# Minibinder design against a Chloroflexota glycosyltransferase 2-like protein

The target is a glycosyltransferase 2-like domain-containing protein from Chloroflexota, possibly a single domain of it.

Target sequence: MDGGSKDETVSILKKYSDRLAYWCSEPDKGQTDAINKGFARANGQILAWINSDDTYNPGAVRQAVTYLHEHPEVGVVYSDLNFIDGESNIIGKFPAAQTDLPRLRTGYVHVPQPATFFRAEYWRQIGPLDDSFFFAMDYDLWVRLAGVTQLKYVPGPIWANFRMHLDAKTINADERCWPEMLRVHYRDGGSFFSPIVAKYYLRKLAAPYLRWQKQRKFMK

Starting binder: GRRSAVLVAAFDLDANTITVLPVPVDGFDADDEDDEEYADADDEFEPVEEEEDDDGVSFRFESSGPPLTEEQLNAAKAQFRAAFR

Backbone model:
């Protein structure tokens, strides 16, 4: 346990670095259109998508589908995610955690998209991914889903692996994602005096340290 | 070369079928002017392959064209089969 007040600032910076840096790692405007096309044609009660660069772990789909089948009150289920390098070596872990709409609105986003499965009925109810987002399309989706159903974190298994591309764009994606998350906040009637706005400015002040730490963590 | 793709999956619990739709992605681009309706003119999804797992689950891979290389498609098939075991 960290003690003392001079270590508290570093602990706070580490918490925000861990919670947000992994969620908004890759921009892909063309991905949104592809997902929307696929889901418009897909038939089934449970939907998911995964980029061709990412992988599921053995048993993940069966576990997720079984969970949703056995828990009809849950509309979205997710588990943990590994980060892998270009050779598929594990280089880190996304710390997934239970969330809900109030937590999402504070910027507490621990839902790893590749390890997430959801019911088609809620996709049809809330509408498709909003293609005006470059970085936060997942966040927007989770916020809208959390407004109509339960999101459930399943601790223990690691359902998917996310392939990291460690270039300047990847390292800086967090800074580019937050303005889009604020756009969702204000769209939904949020005020300037809200926790997510405070978190945004805290991360701006800490940005040089967070970039340095990500470079150290993923550099060889 | 190679285009990136999204694997969209739908799970039909009544038919005990997993449908995987590989959909091509042009990547992040500020100015891609021909990426919409022309692709949809050829967007009838047809089964590329149907297979049944040991548990009687049907796997259906559908495509509206060749969004993946043969190598990528085979890797996606193996991935989904292993993930459902």
């Amino acid at each position: 346990m960290d003690g003392g007040s001079k270590d508290e600032t570093v602990s706070i910076l580490k918490k925000y670095s861990d919670r947000l840096a992994y969620w908004c790692s890759e921009p892909d405007k063309g991905q949104t259109d592809a997902i929307n096309k696929g889901f418009a044609r897909a038939n089934g009660q449970i939907l998911a998508w995964i980029n061709s660069d990412d992988t599921y772990n053995p048993g993940a789909v069966r576990q997720a589908v079984t969970y949703l089948h056995e828990h009809p009150e849950v509309g979205v289920v997710y588990s943990d995610l590994n980060f892998i390098d270009g050779e598929s070596n594990i280089i880190g872990k996304f710390p997934a955690a239970q969330t809900d709409l109030p937590r999402l609105r504070t910027g507490y986003v621990h839902v790893p998209q590749p390890a997430t499965f959801f019911r088609a009925e809620y996709w049809r109810q809330i509408g498709p991914l909003d293609d005006s987002f470059f970085f936060a399309m997942d966040y927007d989706l989770w916020v809208r889903l959390a407004g109509v159903t339960q999101l459930k974190y399943v601790p223990g298994p690691i359902w998917a692996n996310f392939r990291m591309h460690l270039d300047a764009k990847t390292i800086n994606a967090d800074e580019r994602c937050w303005p889009e998350m604020l756009r969702v906040h204000y769209r939904d009637g949020g005020s300037f005096f809200s926790p997510i706005v405070a978190k945004y400015y805290l991360r701006k002040l800490a940005a040089p340290y967070l970039r340095w730490q990500k470079q150290r963590k993923f550099m060889k | 070369g190679r285009r990136s793709a999204v694997l969209v999956a739908a799970f039909d619990l009544d038919a005990n079928t997993i449908t995987v739709l590989p959909v091509p992605v042009d990547g992040f681009d500020a100015d891609d002017e021909d990426d919409e309706e022309y692709a949809d003119a050829d967007d009838e999804f047809e089964p590329v392959e149907e297979e049944e797992d040991d548990d009687g689950v049907s796997f259906r891979f559908e495509s509206s064209g060749p969004p993946l290389t043969e190598e990528q498609l085979n890797a996606a098939k193996a991935q989904f089969r292993a993930a459902f075991r």

Every structure and outcome here is a computed prediction, and none rests on a binding measurement.

1. A10S leaves predicted binding about the same. Binder Ala10 sits in the first strand, against target Ala42, and serine keeps that contact. The added hydroxyl finds no hydrogen-bond partner on the target, so it appears to fit without contributing much. The starting design remains the baseline.

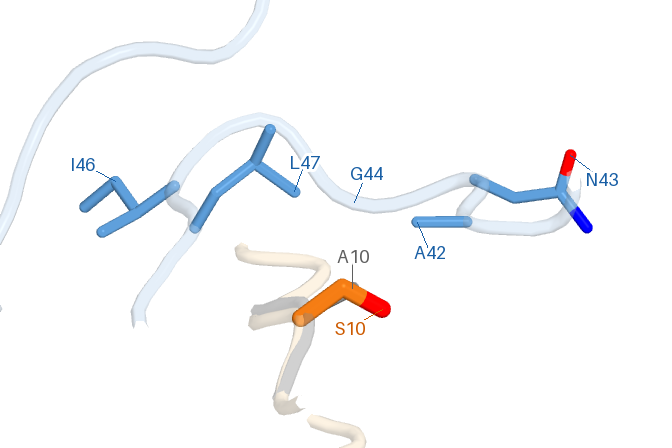
A10S near target Ala42, Asn43 and Gly44, with the old side chain in gray, the new one in orange and target residues in blue. Dashes in these pictures mark polar contacts in a single prediction; the text follows the consensus of the predictions, so the two can differ.

2. The mutant combining V23S, D55Q and A82W is predicted to bind far worse and is dropped. In the binder's second strand, Ser23 stays against target Ala34 and adds a hydrogen bond to its backbone. Neutral Gln55, however, cannot keep the loop's salt bridge to target Arg62. In the second helix, Trp82 leans on target Pro58 and gives up the backbone hydrogen bond to Gly59, while binder Ala83 loses its own to Arg62. Weaker anchoring around this helix is a plausible cause, though no one substitution can be blamed.

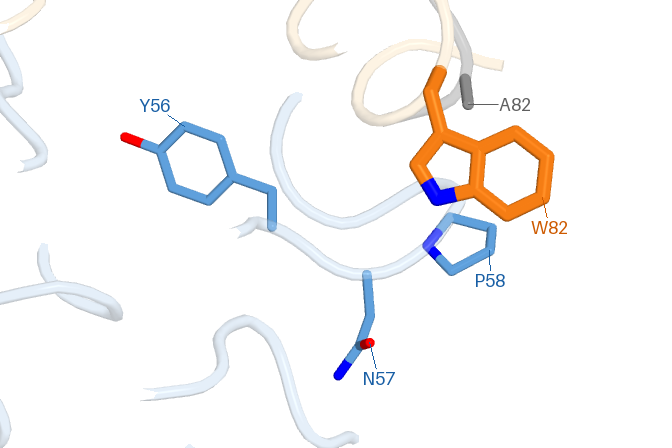
A82W with target Tyr56, Asn57 and Pro58.

3. A9L gives a predicted loss and is not kept. Binder residue 9, in the first strand, pairs through its backbone with target Ala48. Leucine preserves that bond and adds side-chain contact with Ala48 and Tyr56, so the result does not follow from a missing interaction. The larger side chain may crowd the space by Tyr56, which the binder's second helix also uses.

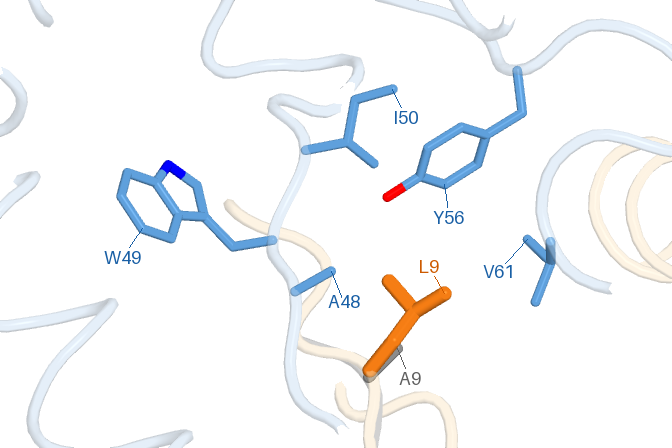
A9L with target Ala48, Ile50 and Tyr56.

4. D55E makes little predicted difference, and the baseline stands. Glutamate in this binder loop forms the same salt bridge with target Arg62 as aspartate does, although the binder settles into a different position. Either acid seems able to serve the arginine.

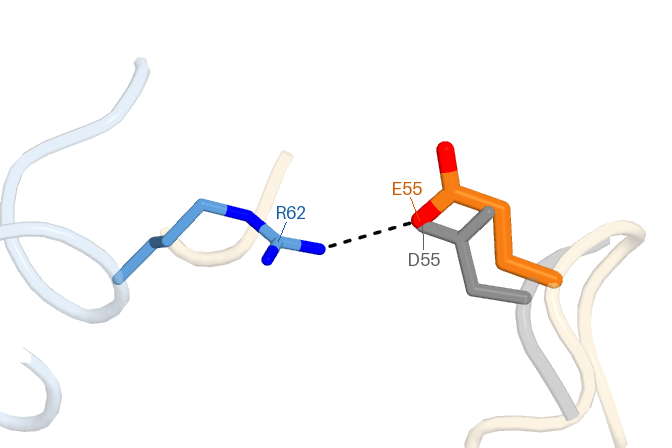
D55E and target Arg62, with the old binder superimposed on the new pose.

5. Together, V6T, F11L and E36W are predicted to bind worse, and none is retained. Binder Val6, in the first strand, lies against target Gln31, Ile35 and Trp49. Threonine keeps the latter two contacts and hydrogen-bonds to Gln31 and Asn51. Further along, Leu11 maintains the backbone pairing with target Gln45 and Ile46 but no longer reaches Phe117. Residue 36, in the binder's first helix, makes no lasting contact in either form. The new hydrogen bonds may not repay the reduced hydrophobic contact, but the three effects cannot be separated.

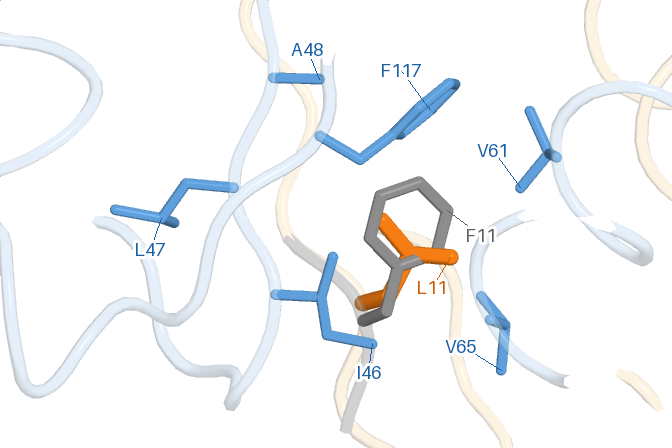
F11L among target Ile46, Val61, Val65 and Phe117.

6. F80L brings a large predicted loss and is discarded. Binder Phe80, in the second helix, rests on target Tyr56. Leucine still touches the tyrosine, so the contacts alone do not account for so steep a drop. A flat aromatic ring may fill this space, or support the helix, in a way that a branched side chain cannot.

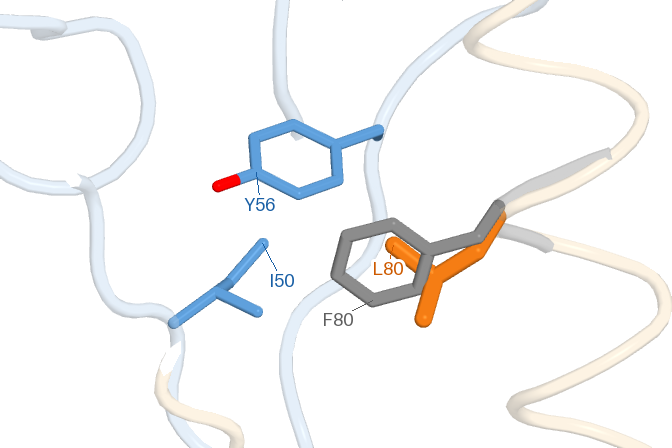
F80L with target Ile50 and Tyr56.

7. With V25F, predicted binding hardly moves. Valine in this binder loop touches target Gly30 and Gln31, and phenylalanine extends the contact to Asp28 and Ala34. Binder Phe80 also picks up target Ile50. The small and polar residues around position 25 probably offer a ring little hydrophobic burial, and the baseline keeps valine.

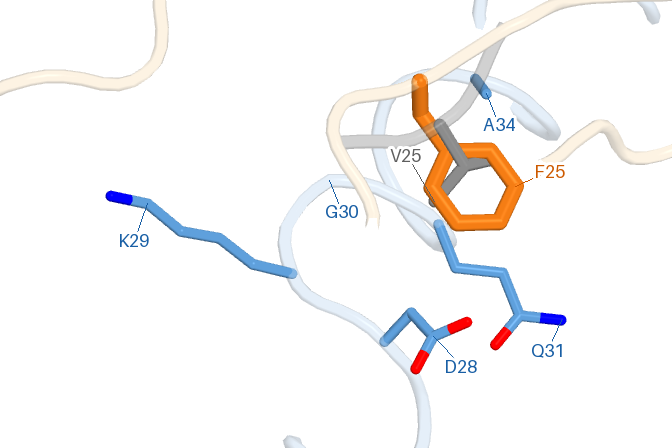
V25F beside target Asp28, Gly30, Gln31 and Ala34.

8. A9L, A10L and D12N, all in the binder's first strand, produce a predicted loss and are set aside. Leu9 again meets target Ala48 and Tyr56, Leu10 adds Phe39 to its Ala42 contact, and Asn12 lies against Gly44, which aspartate only grazes. Binder Glu62 also gains a salt bridge to target Arg41. Since A9L is unfavorable alone, it could explain the result, leaving the other two substitutions unresolved.

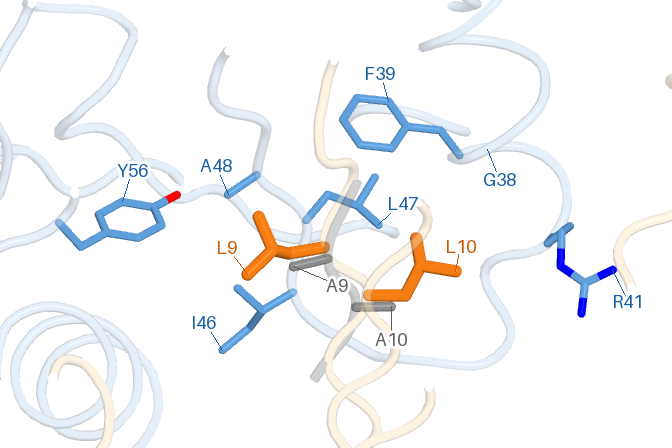
A9L and A10L with target Phe39, Ala48 and Tyr56.

9. A82E is neutral in the prediction and is not adopted. This position in the binder's second helix holds target Gly59 through a backbone hydrogen bond, which glutamate preserves without adding a contact. An interaction made by the main chain would explain why the longer, charged side chain matters so little.

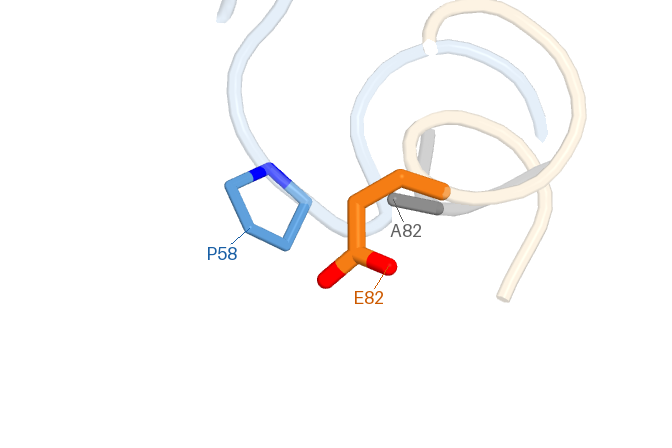
A82E next to target Pro58.

10. The F84H mutant is predicted to bind about as well as the baseline, which stays in place. Near the end of the binder's second helix, Phe84 lies against target Val61 and Arg62 and hydrogen-bonds to Arg62 through its backbone. Histidine only brushes these residues. Elsewhere, binder Ser4 gains a hydrogen bond to target Asp28, among other small changes. Either these compensate or the phenylalanine contributes little.

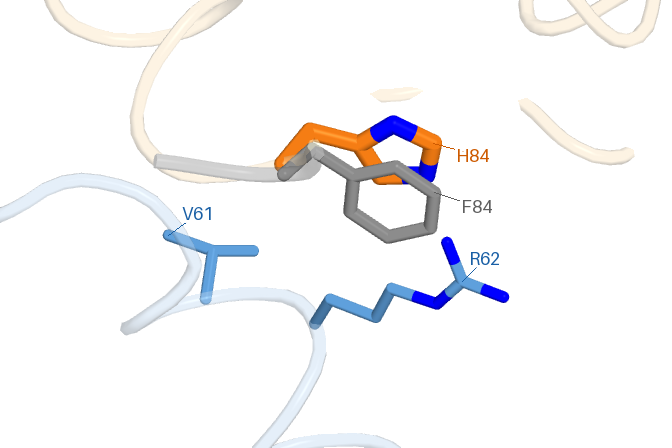
F84H with target Val61 and Arg62.

11. D12F is predicted to bind much worse and is rejected. Binder Asp12 has only glancing contact with target Asn43, Gly44 and Gln45, whereas phenylalanine presses against the first two. Binder Leu13 gains contacts too, but the Asp55 salt bridge to target Arg62 disappears, as does the side-chain contact of binder Gln79 with target Tyr56. A large nonpolar group probably suits this polar loop poorly, and losing the aspartate may itself disturb how the binder sits.

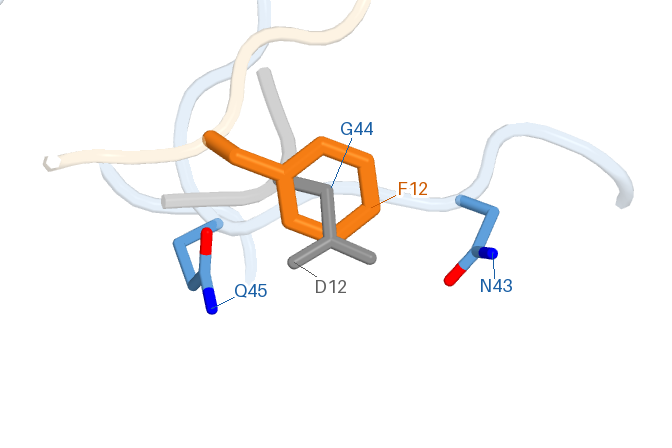
D12F against target Asn43, Gly44 and Gln45.

12. Q79L yields no clear predicted change, so glutamine stays. From the binder's second helix, Gln79 contacts target Thr55 and Tyr56 and hydrogen-bonds to the Tyr56 backbone. Leucine keeps both contacts without the bond, while binder Val25 comes away from target Gly30 and Gln31. The hydrogen bond therefore looks dispensable.

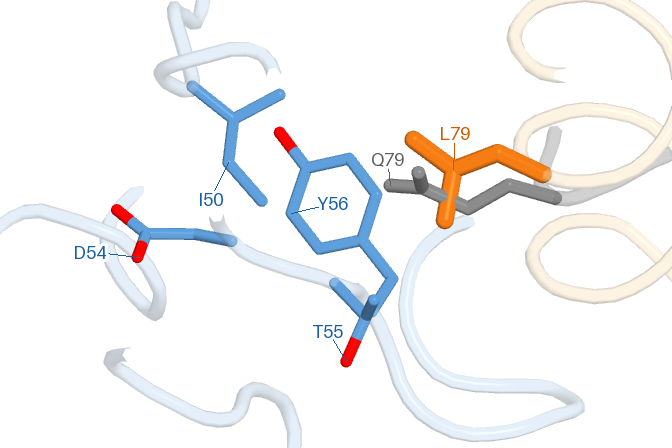
Q79L with target Thr55 and Tyr56.

13. I18L is predicted to bind better and becomes the baseline. Ile18, in the binder's second strand, has no consistent contact with the target, but leucine reaches target Val61. Its neighbors rearrange: binder Phe84 gains target Val65 and binder Leu13 gains Gln45, while binder Phe11 loses side-chain contact with Ile46, Val61 and Phe117. The two side chains are equal in size, so leucine's branch point, one carbon further out, likely gives a better fit to this hydrophobic patch.

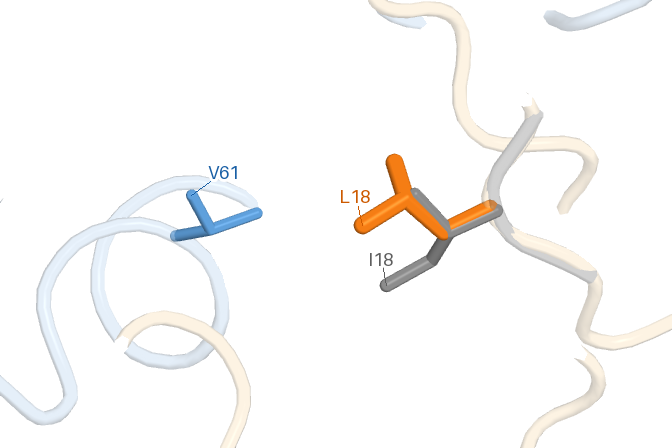
I18L and target Val61.

14. D12A causes a large predicted loss, and the baseline keeps its aspartate. The mutant cannot be placed reliably on the target, so its contacts cannot be interpreted. Binder Asp12 only skims target Asn43, Gly44 and Gln45, yet both a small and a large nonpolar replacement fare badly. Bulk alone is thus an unlikely explanation. The polar side chain may help shape the binder where its first strand ends.

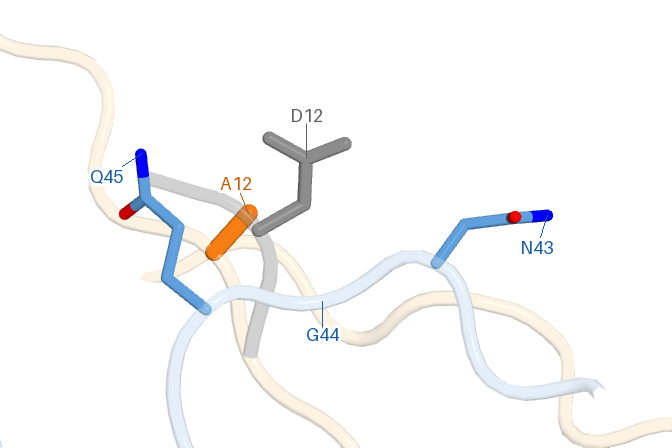
D12A near target Asn43, Gly44 and Gln45.

15. L13F, D26P and Q79M together give a predicted gain, and all three enter the baseline. In the loop after the binder's first strand, Phe13 retains leucine's backbone hydrogen bond to target Gln45 and its contacts with Gln45 and Ile46, then extends to Val65 and His69. Pro26, in another binder loop, only skirts target Lys29 and Gly30, though it may stiffen the chain. Met79 touches target Thr55 and Tyr56, whereas glutamine in the preceding baseline lies against Thr55 alone. Broader nonpolar coverage is a reasonable explanation, but the credit belongs to the set.

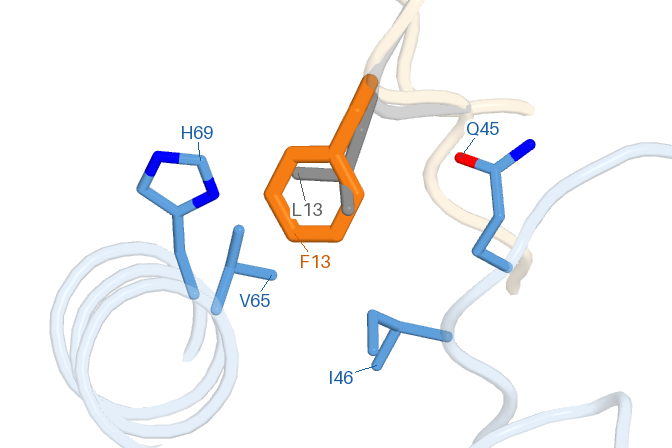
L13F with target Gln45, Ile46, Val65 and His69.

16. The mutant carrying A10F, F45Y and A83M is predicted to bind far worse and goes no further. Binder Phe10 adds target Asn43 to its Ala42 contact, and Tyr45, in a binder loop, lies on target Arg41 as phenylalanine does. Binder Ala83 nestles against target Tyr56 and Val61, with backbone hydrogen bonds to Gly59, Ala60, Val61 and Arg62. Methionine keeps the side-chain contacts, but of those bonds only the one to Gly59 survives. Its bulk may push the helix end away, although crowding at position 10 could also contribute.

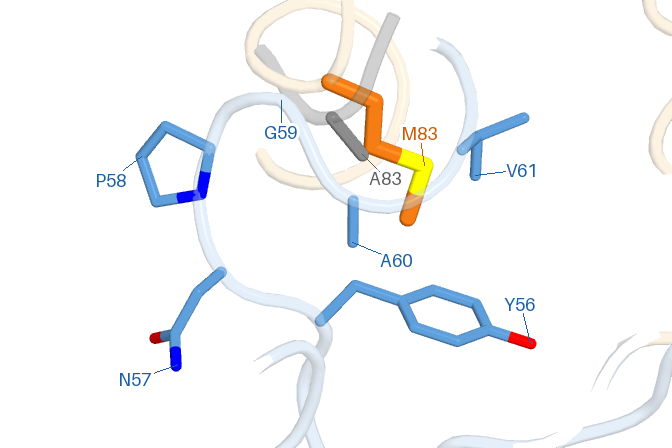
A83M with target Tyr56, Gly59, Ala60 and Val61.

17. F80G results in a large predicted loss and is not kept. Glycine removes the binder's ring from target Tyr56. Further along the helix, Ala83 loses its backbone bond to target Arg62 and Phe84 leaves target Val65. Glycine tends to destabilize helices, but helix-friendly leucine also does badly here, which points to a need for the ring itself.

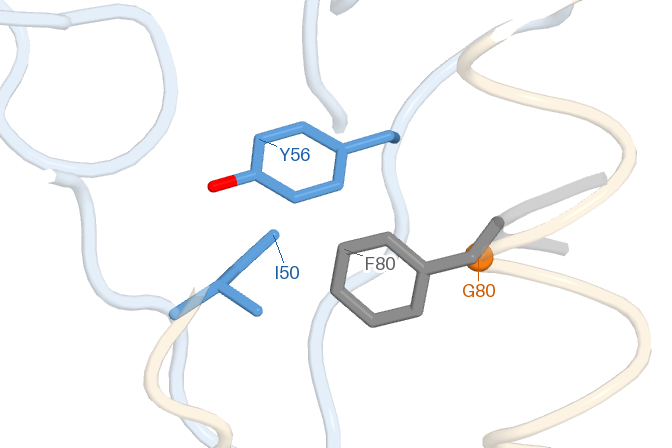
F80G with target Ile50 and Tyr56.

18. L21I has no appreciable effect on predicted binding, and leucine remains. From the binder's second strand, both side chains contact target Ala42, and isoleucine also touches Arg41. This site seems much less sensitive to branching than position 18.

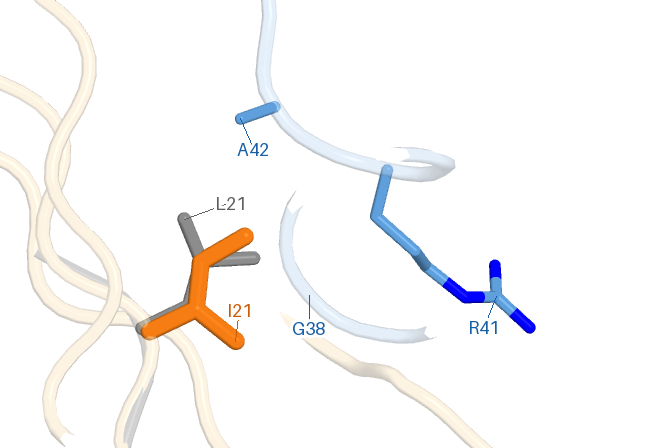
L21I with target Gly38, Arg41 and Ala42.

The best design overall is mutant 15, which carries L13F, I18L, D26P and Q79M. It is predicted to bind better than the starting design, with a confidently modelled interface.

Final binder: GRRSAVLVAAFDFDANTLTVLPVPVPGFDADDEDDEEYADADDEFEPVEEEEDDDGVSFRFESSGPPLTEEQLNAAKAMFRAAFR

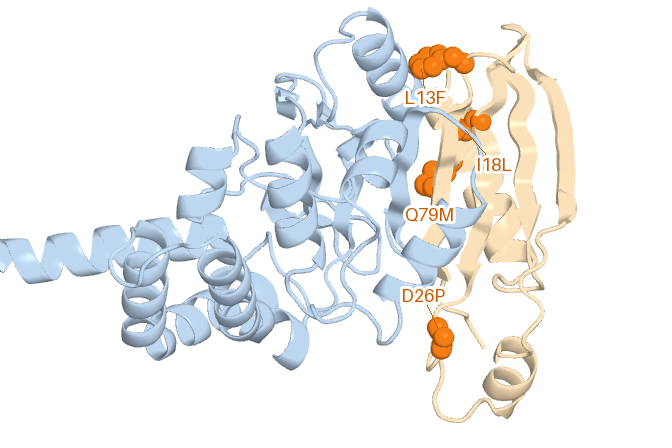
The final complex, with the target in pale blue, the binder in pale orange and the side chains that differ from the start as orange spheres.

The predictions favor a binder whose first strand pairs with the target backbone, with binder residues 5, 7, 9 and 11 bonding to target Ser52, Ile50, Ala48 and Gln45/Ile46. Valines at binder positions 6 and 8 cover target Ile35, Trp49 and Phe39. Position 9 does better as alanine than leucine, and position 10 accepts alanine or serine, with larger residues seen only in unfavorable combinations. Keep Asp12 despite its slight contact, and avoid nonpolar replacements.

At the other anchor, the binder's second helix, the predictions favor aromatic Phe80 against target Tyr56 and a small Ala83, whose backbone can reach target Gly59 through Arg62. Avoid leucine or glycine at 80, and be wary of bulk at 83. An acid at binder position 55, either aspartate or glutamate, pairs with target Arg62. Binder positions 21, 25, 79, 82 and 84 each tolerate the single substitution tried.

The predicted gains both involve the target's hydrophobic patch around Ile46, Val61 and Val65. Binder Leu18 is favored there on its own, while Phe13 is supported only in company with Pro26 and Met79. Well-shaped nonpolar side chains on this patch look most promising, provided the backbone hydrogen bonds stay intact, whereas extra contact elsewhere often brings no predicted benefit.